The binder covered a largely helical surface of a bacterial DUF86 domain-containing protein. Leucine, isoleucine, alanine and phenylalanine side chains formed a nonpolar patch there, with aspartates, an arginine and a histidine around it. All structures and outcomes reported here were computed rather than measured, and real binding may differ.

Target sequence: MSRDWTLLLEDILDACRLVEQFTAGISKKAFGRDVLVFHANVRNLDIIGEATKQPPDDVKTRMPEVDWRGAARFRDVIAHRYFALDPEVVWDIVKTKIPGLKQATARLLAEMDQNDFQGGGS

Starting design, an 81-residue minibinder: MSKEDREELEKLAKEIAKLLKEAREKKGVDKEKYKELLRQAIEKAEKMEKILEKNGKKYSKSMWEFLKQLMKNVLEEEDKQ

The predicted pose of the binder on its target:
């Protein structure tokens, strides 16, 4: 069975970067009114939430700075439409949770490139 | 994935983000420029999807497919006025 945890972490990192790129230079109010930006970020957060469920425990323990339960919780919020896709809730997640997840994911990917492929080759 | 593919994906993502930022500034101001910027972003998203599919990047491909379809829907609404 092929292990795709590297690809999964890359997908998480890409989604985090895109969320930040899409929200760069806009106000919270403009974020809620821009159909493309708002829905793209809701989709990105949905993907991030789903992807953060997949890593096994040993991968998650290598990212202790990530609030794994919080990541799963915001996926549940979006999936249940509990806040009716409230732009302020989505904005808060973007501004308070995504930077830390991005940083931790980038760090782990860099460590995996050094360690995971040294013994197996490319 | 190859270094070339990774660099191309990063370039395309930055270009799309820039196109969408510019499109936001033209929405309600210059309808034809708004639509042109969206068409350019759609074309680049299609390139993203091909590279992502080739490299087994399932979640990223789905993300860009969704964004592309959203942009197409917005274009259709602009054509209807």
């Amino acid at each position: 069975m092929s292990r795709d945890w590297t690809l999964l972490l890359e997908d998480i990192l890409d989604a985090c970067r895109l969320v930040e790129q899409f929200t760069a230079g806009i106000s919270k109010k403009a974020f809620g009114r821009d159909v493309l930006v708002f829905h793209a970020n809701v989709r990105n957060l949905d993907i991030i939430g789903e992807a953060t469920k997949q890593p096994p425990d040993d991968v998650k323990t290598r990212m202790p700075e990530v609030d794994w339960r919080g990541a799963a919780r915001f996926r549940d919020v979006i999936a249940h439409r509990y806040f009716a896709l409230d732009p302020e809730v989505v904005w808060d997640i973007v501004k308070t949770k995504i930077p830390g997840l991005k940083q931790a994911t980038a760090r782990l990917l860099a460590e995996m490139d050094q360690n995971d492929f040294q013994g197996g080759g490319s | 994935m190859s270094k070339e593919d990774r660099e191309e994906l990063e370039k395309l993502a930055k270009e799309i983000a820039k196109l969408l930022k510019e499109a936001r500034e033209k929405k309600g101001v210059d309808k034809e420029k708004y639509k042109e910027l969206l068409r350019q972003a759609i074309e680049k998203a299609e390139k993203m999807e091909k590279i992502l599919e080739k490299n087994g990047k399932k979640y990223s491909k789905s993300m860009w497919e969704f964004l592309k379809q959203l942009m197409k829907n917005v274009l259709e609404e602009e054509d209807k006025q």

The binder's third helix supplied most of the starting interface, running from Y59, beside target D11 and I47, to L70 and M71, beside target L36. Its first helix lay against target F22 and formed salt bridges with target E10 and D34. Each candidate carried an edit to the working design, meaning the best design up to that point, and was compared with it.

## Candidate 1: F66Y

F66Y added a hydroxyl to a ring in the binder's third helix that rested against target H39 and R43. The edit was predicted to be harmless but brought no gain, and it was not kept. Tyrosine met the same partners, suggesting that the shared ring mattered more than the hydroxyl. Nearby, binder L70 traded target L36 for H39, and binder M63 lost touch with target L18.

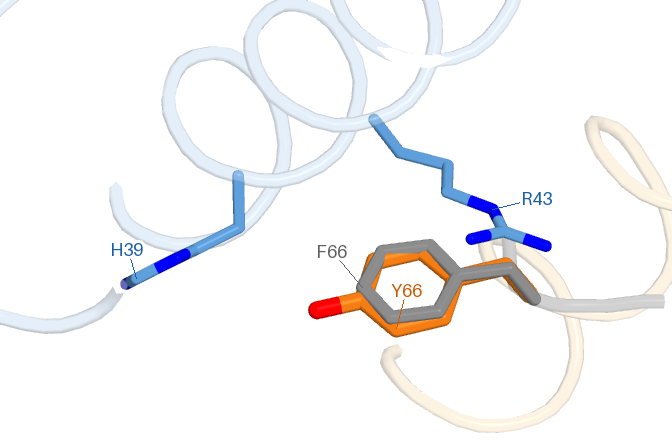
Binder edit F66Y is shown with the old side chain in gray, the new one in orange, and target H39 and R43 in blue. These views use one predicted model apiece and draw its polar contacts as dashes; the description keeps to bonds found in a majority of the models.

## Candidate 2: Y34V

In the binder's second helix, Y34V replaced a tyrosine that only grazed target L36. The candidate was inferior by the score and was set aside. It could not be placed reliably on the target. So marginal a contact hardly explains this, but a small, beta-branched valine may have supported the binder's own fold less well.

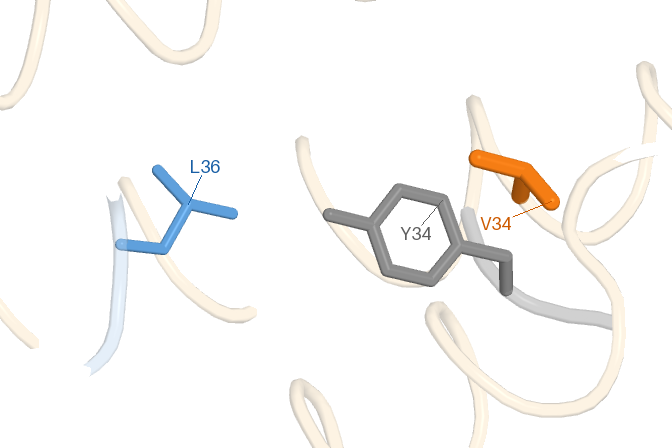
Binder edit Y34V is shown with target L36.

## Candidate 3: S62W

Binder S62, in the third helix, was hydrogen-bonded to target R43, and S62W exchanged it for the largest side chain. Predicted affinity fell, so serine stayed. The variant had no dependable bound arrangement. Tryptophan lacks the hydroxyl that made the bond, and its bulk may have been difficult to accommodate so near the target.

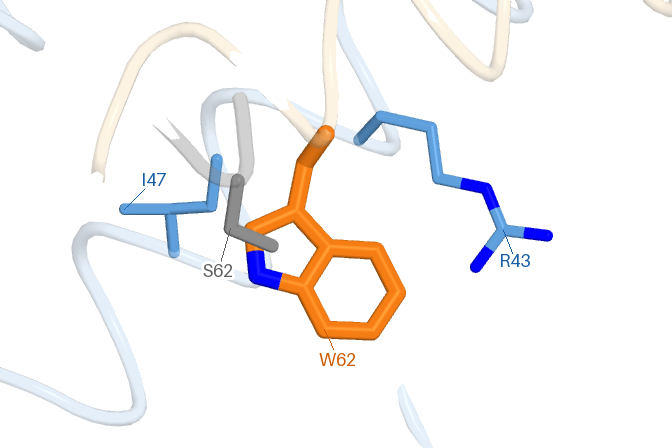
Binder edit S62W appears with target R43 and I47.

## Candidate 4: R6S

R6S removed an arginine in the binder's first helix that formed a salt bridge with target E10. Predicted affinity was essentially unchanged, and the working design retained arginine. Serine made no lasting contact with the target. The bridge therefore seemed to contribute little, as is common for charge pairs exposed to water.

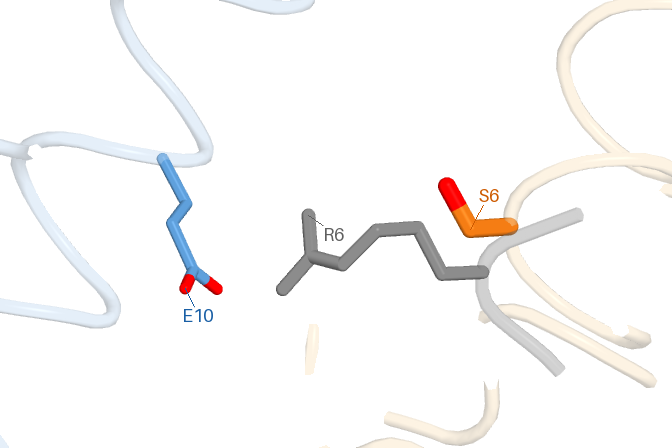
Binder edit R6S is drawn with target E10.

## Candidate 5: S60T

Near the start of the binder's third helix, S60T added a methyl group to a serine that was hydrogen-bonded to target D11. Predicted affinity rose sharply, and this became the working design.

Threonine preserved that bond, added a backbone hydrogen bond to target D11, and fitted against target D14 and A15. Binder K58 also gained a backbone bond to D11, while binder F66 shifted from target H39 to A40 and binder L70 reached H39. The salt bridge from binder K57 to target D11 and the bond from binder S62 to target R43 were lost. The methyl probably filled a small gap while the hydroxyl continued its polar role.

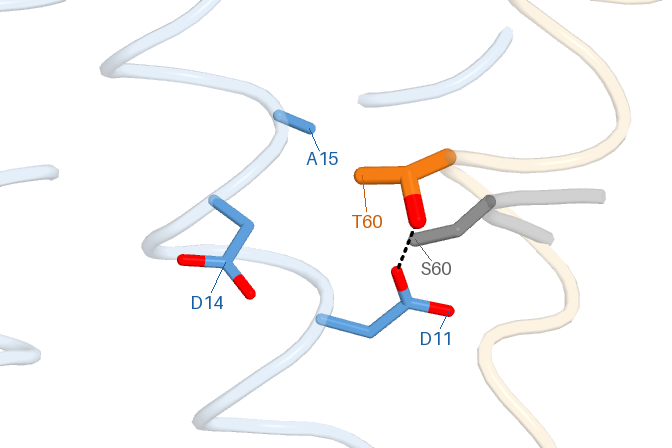
Binder edit S60T is shown with target D11, D14 and A15.

## Candidate 6: R6N

R6N placed asparagine in the binder's first helix, where arginine no longer held a persistent target contact. The candidate was far inferior by the score and was discarded. Asparagine made no steady contact either, so the interface offered no explanation. Its poor helix-forming tendency may have mattered, although serine, also a modest helix former, had been tolerated in the starting design.

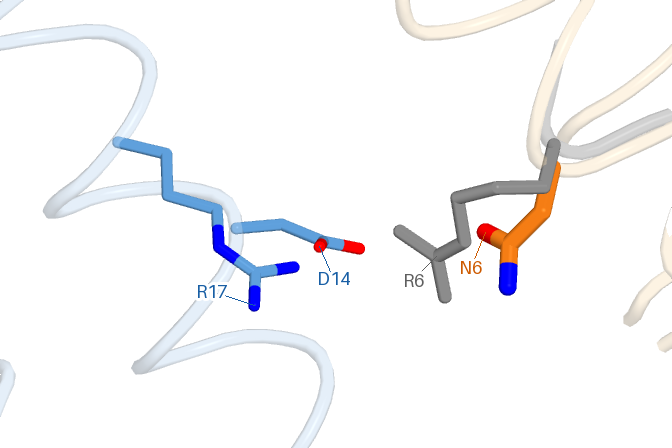
Binder edit R6N appears with target D14 and R17.

## Candidate 7: L67V

L67V shortened a side chain in the binder's third helix that leaned on target F22. The edit was predicted to be severely damaging and was dropped. Valine still touched F22, so no lost partner accounted for the result. Its shorter reach may have loosened the fit, and branching next to the backbone may have disfavored the helix.

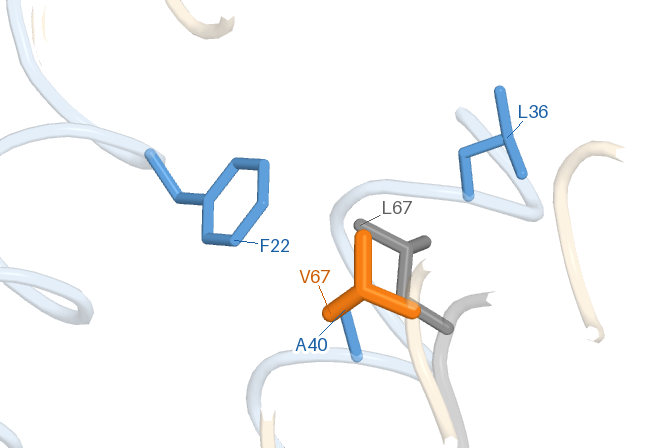
Binder edit L67V is drawn with target F22, L36 and A40.

## Candidate 8: M63F

Binder M63 projected from the third helix toward target A15, L18, N44 and I47, and M63F replaced its flexible chain with an aromatic ring. The candidate was superior by the score, and F63 was carried forward with T60.

The ring retained target L18 and N44 and reached F22, A40 and R43 in place of A15 and I47. Binder K57 regained its salt bridge with target D11, and binder T60 and S62 formed hydrogen bonds to target D14 and R43, respectively. Binder K58 lost its bond to target D11, and binder F66 left target A40. A broad, rigid ring probably filled the space between the target helices more completely.

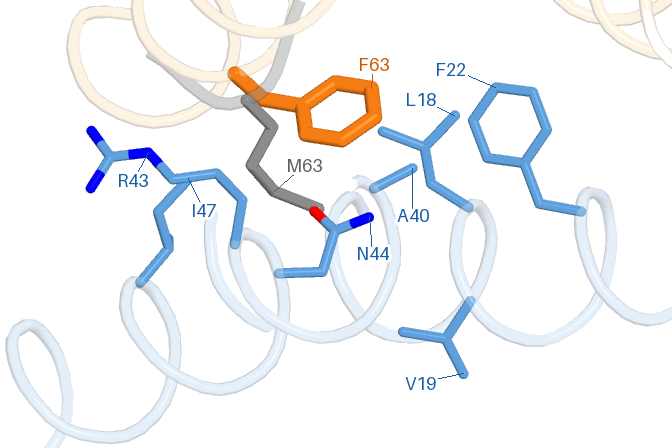
Binder edit M63F is shown with target L18, V19, F22, A40, R43, N44 and I47.

## Candidate 9: F66Y

F66Y was now made alongside T60 and F63, with the binder's original ring lying against target H39 and R43. Predicted affinity held about level, and phenylalanine remained. Tyrosine kept both contacts, so in either background the hydroxyl appeared to be accommodated without adding anything useful.

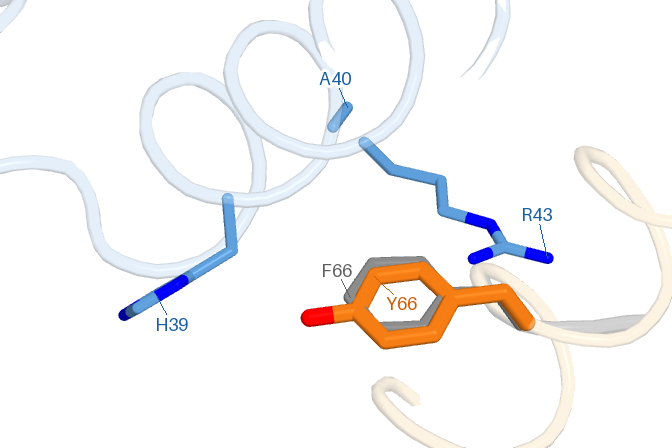
Binder edit F66Y appears with target H39, A40 and R43.

## Candidate 10: Y59D

Y59D substituted aspartate for a tyrosine in the binder's third helix that spread across target L8, D11, I47, E50 and A51. Predicted affinity fell steeply, and the edit was rejected. The ring's contacts vanished, and the new negative charge sat close to target D11. Binder K57 also lost its salt bridge with target D14, and binder T60 lost hydrogen bonds to D11 and D14. Both charge repulsion and the loss of buried surface probably contributed.

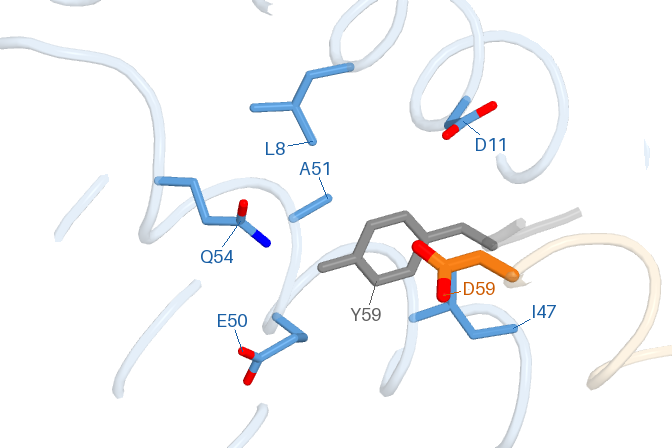
Binder edit Y59D is drawn with target L8, D11, I47, E50, A51 and Q54.

## Candidate 11: L67Q

L67Q introduced a polar amide where the binder's leucine met target F22. The edit was predicted to be tolerated, without an advantage, and was not adopted. Glutamine touched target F22 and A40 and hydrogen-bonded to the backbone of target L36. Binder L70 gained target V35, while binder A17 lost F22. Taken with the valine result, this suggested that reach and helix compatibility mattered more here than strict hydrophobicity, with the new bond perhaps offsetting the cost of burying an amide.

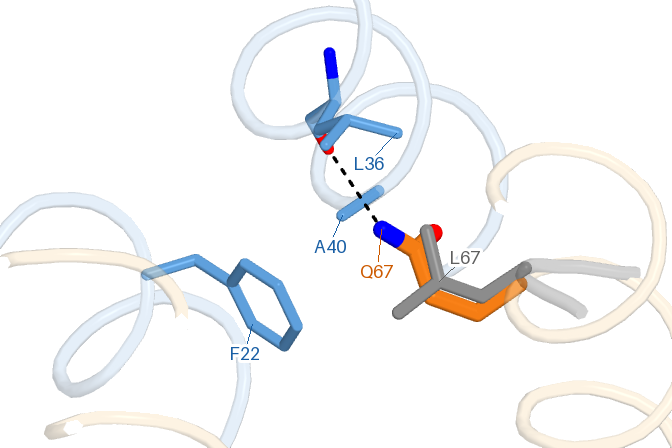
Binder edit L67Q is shown with target F22, L36 and A40.

## Candidate 12: F63I

F63I put a beta-branched aliphatic residue in place of the binder ring that contacted target L18, F22, A40, R43 and N44. By the score, the candidate was far inferior, and the ring stayed. Isoleucine kept only N44 of those partners and otherwise met target A15 and I47. Among other shifts, binder K57 lost its salt bridge with target D11, and binder R6 approached the like-charged target R17. Isoleucine apparently could not span the space that phenylalanine had filled.

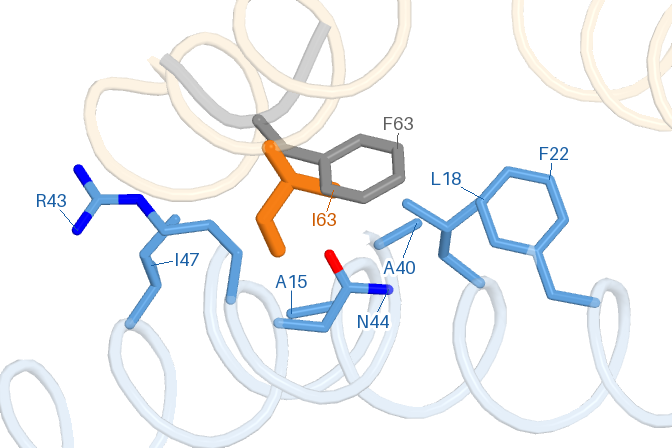
Binder edit F63I appears with target A15, L18, F22, A40, R43, N44 and I47.

## Candidate 13: F66A

F66A reduced the binder side chain lying against target H39 and R43 to a methyl group. This was predicted to be very harmful and was not retained. Alanine touched only R43, and the hydrogen bond from binder T60 to target D14 disappeared. Since tyrosine had been tolerated, the position seemed to need a broad ring face, which can lie against both histidine and arginine.

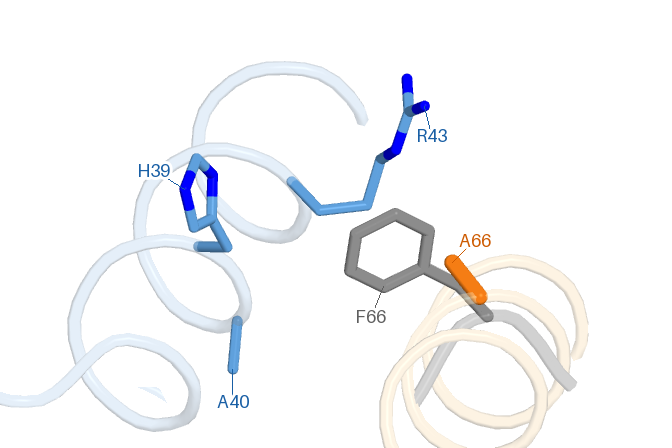
Binder edit F66A is drawn with target H39, A40 and R43.

## Candidate 14: L38G

In the binder's second helix, L38G removed a side chain that had only glancing contact with target L36. A large fall in predicted affinity followed, and leucine was kept. No trustworthy placement on the target emerged. Glycine makes a helix more flexible and offers nothing for its neighbors to rest against, so the likely cause lay within the binder's fold.

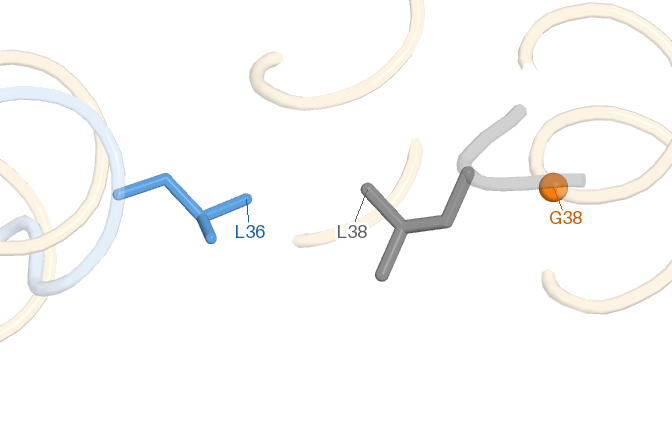
Binder edit L38G is shown with target L36, the variant being superimposed on the earlier design's pose.

## Candidate 15: F63L

F63L placed leucine at the binder position surrounded by target L18, F22, A40, R43 and N44. The edit was predicted to be strongly damaging, leaving the working design as it was. Leucine held target L18, R43 and N44 and touched I47, but missed F22 and A40, and binder T60 lost its bond to target D14. Methionine and isoleucine had also missed F22 and A40, which supported the inference that the ring's size and shape counted for more than nonpolar character alone.

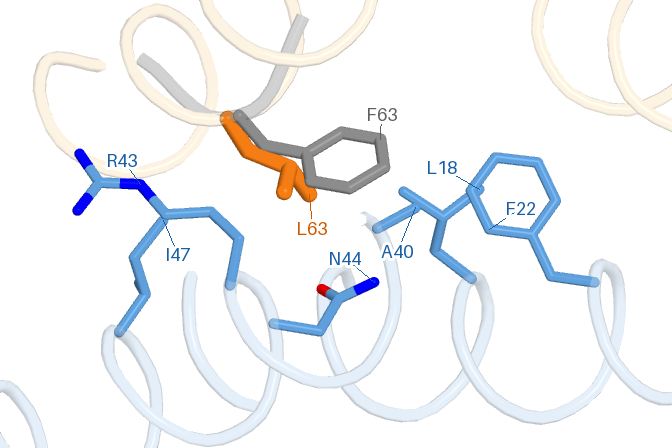
Binder edit F63L appears with target L18, F22, A40, R43, N44 and I47.

## Candidate 16: K57S

In the loop before the binder's third helix, K57S replaced a lysine that lay against target D11 and formed salt bridges with D11 and D14. The edit was predicted to be advantageous and joined the working design. Serine hydrogen-bonded to target D11, binder L20 gained contact with target L36, and binder T60 lost its bond to target D14. A short hydrogen-bonding group may have cost less to immobilize than a long lysine, although the gain could also have come from the adjustment at the first helix.

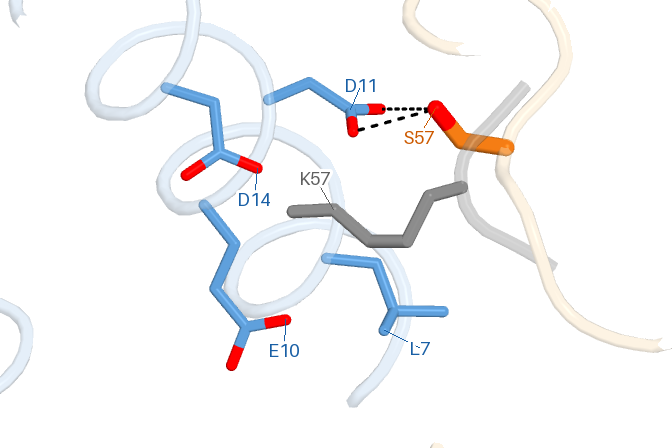
Binder edit K57S is drawn with target L7, E10, D11 and D14.

## Candidate 17: L20R

L20R introduced arginine into the binder's first helix, where leucine sat against target F22 and L36. Predicted affinity fell a long way, and the edit was discarded. The variant's position on the target was too uncertain for contacts to be assigned. A charged group was probably ill suited to these nonpolar partners, which could not compensate it for the loss of surrounding water.

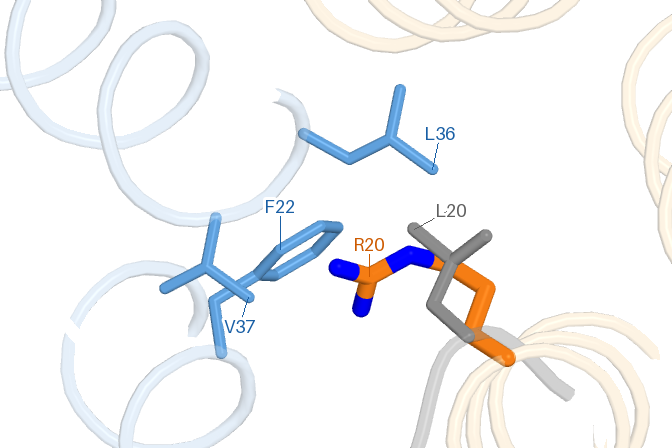
Binder edit L20R is shown with target F22, L36 and V37.

## The resulting design and the target's preferences

The best design was candidate 16, which combined S60T, M63F and K57S. It was far superior to the starting design by the score, and its interface was predicted with confidence.

Final sequence: MSKEDREELEKLAKEIAKLLKEAREKKGVDKEKYKELLRQAIEKAEKMEKILEKNGSKYTKSFWEFLKQLMKNVLEEEDKQ

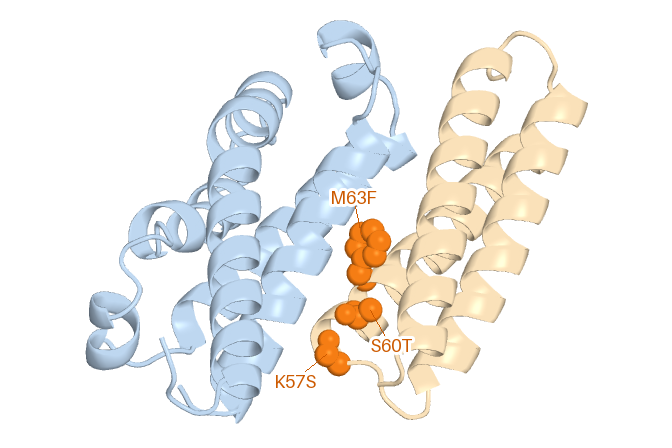
The whole final complex is shown with the target in pale blue, the binder in pale orange, and side chains that differ from the start as orange spheres.

The predictions favored an interface carried by aromatic residues on the binder's third helix: Y59 against target D11, I47 and A51, F63 between target L18, F22, A40 and N44, and phenylalanine or tyrosine at position 66 against target H39 and R43. Binder position 67 accepted leucine or glutamine, and binder L20 provided a nonpolar partner for target F22 and L36. Near target D11, small hydroxyl-bearing residues were preferred, namely serine at binder position 57 and threonine at 60, although T60 was not among the steady contacts of the final complex. Other binder residues, including R24, W64, L70 and M71, contacted the target but were never varied.

The predictions argued against an acidic residue at binder position 59, aliphatic replacements at 63, truncation at 66, valine at 67, tryptophan at 62 and arginine at 20. They also favored keeping binder Y34 and L38 and avoiding asparagine at position 6, since having little contact with the target did not make a residue safe to change.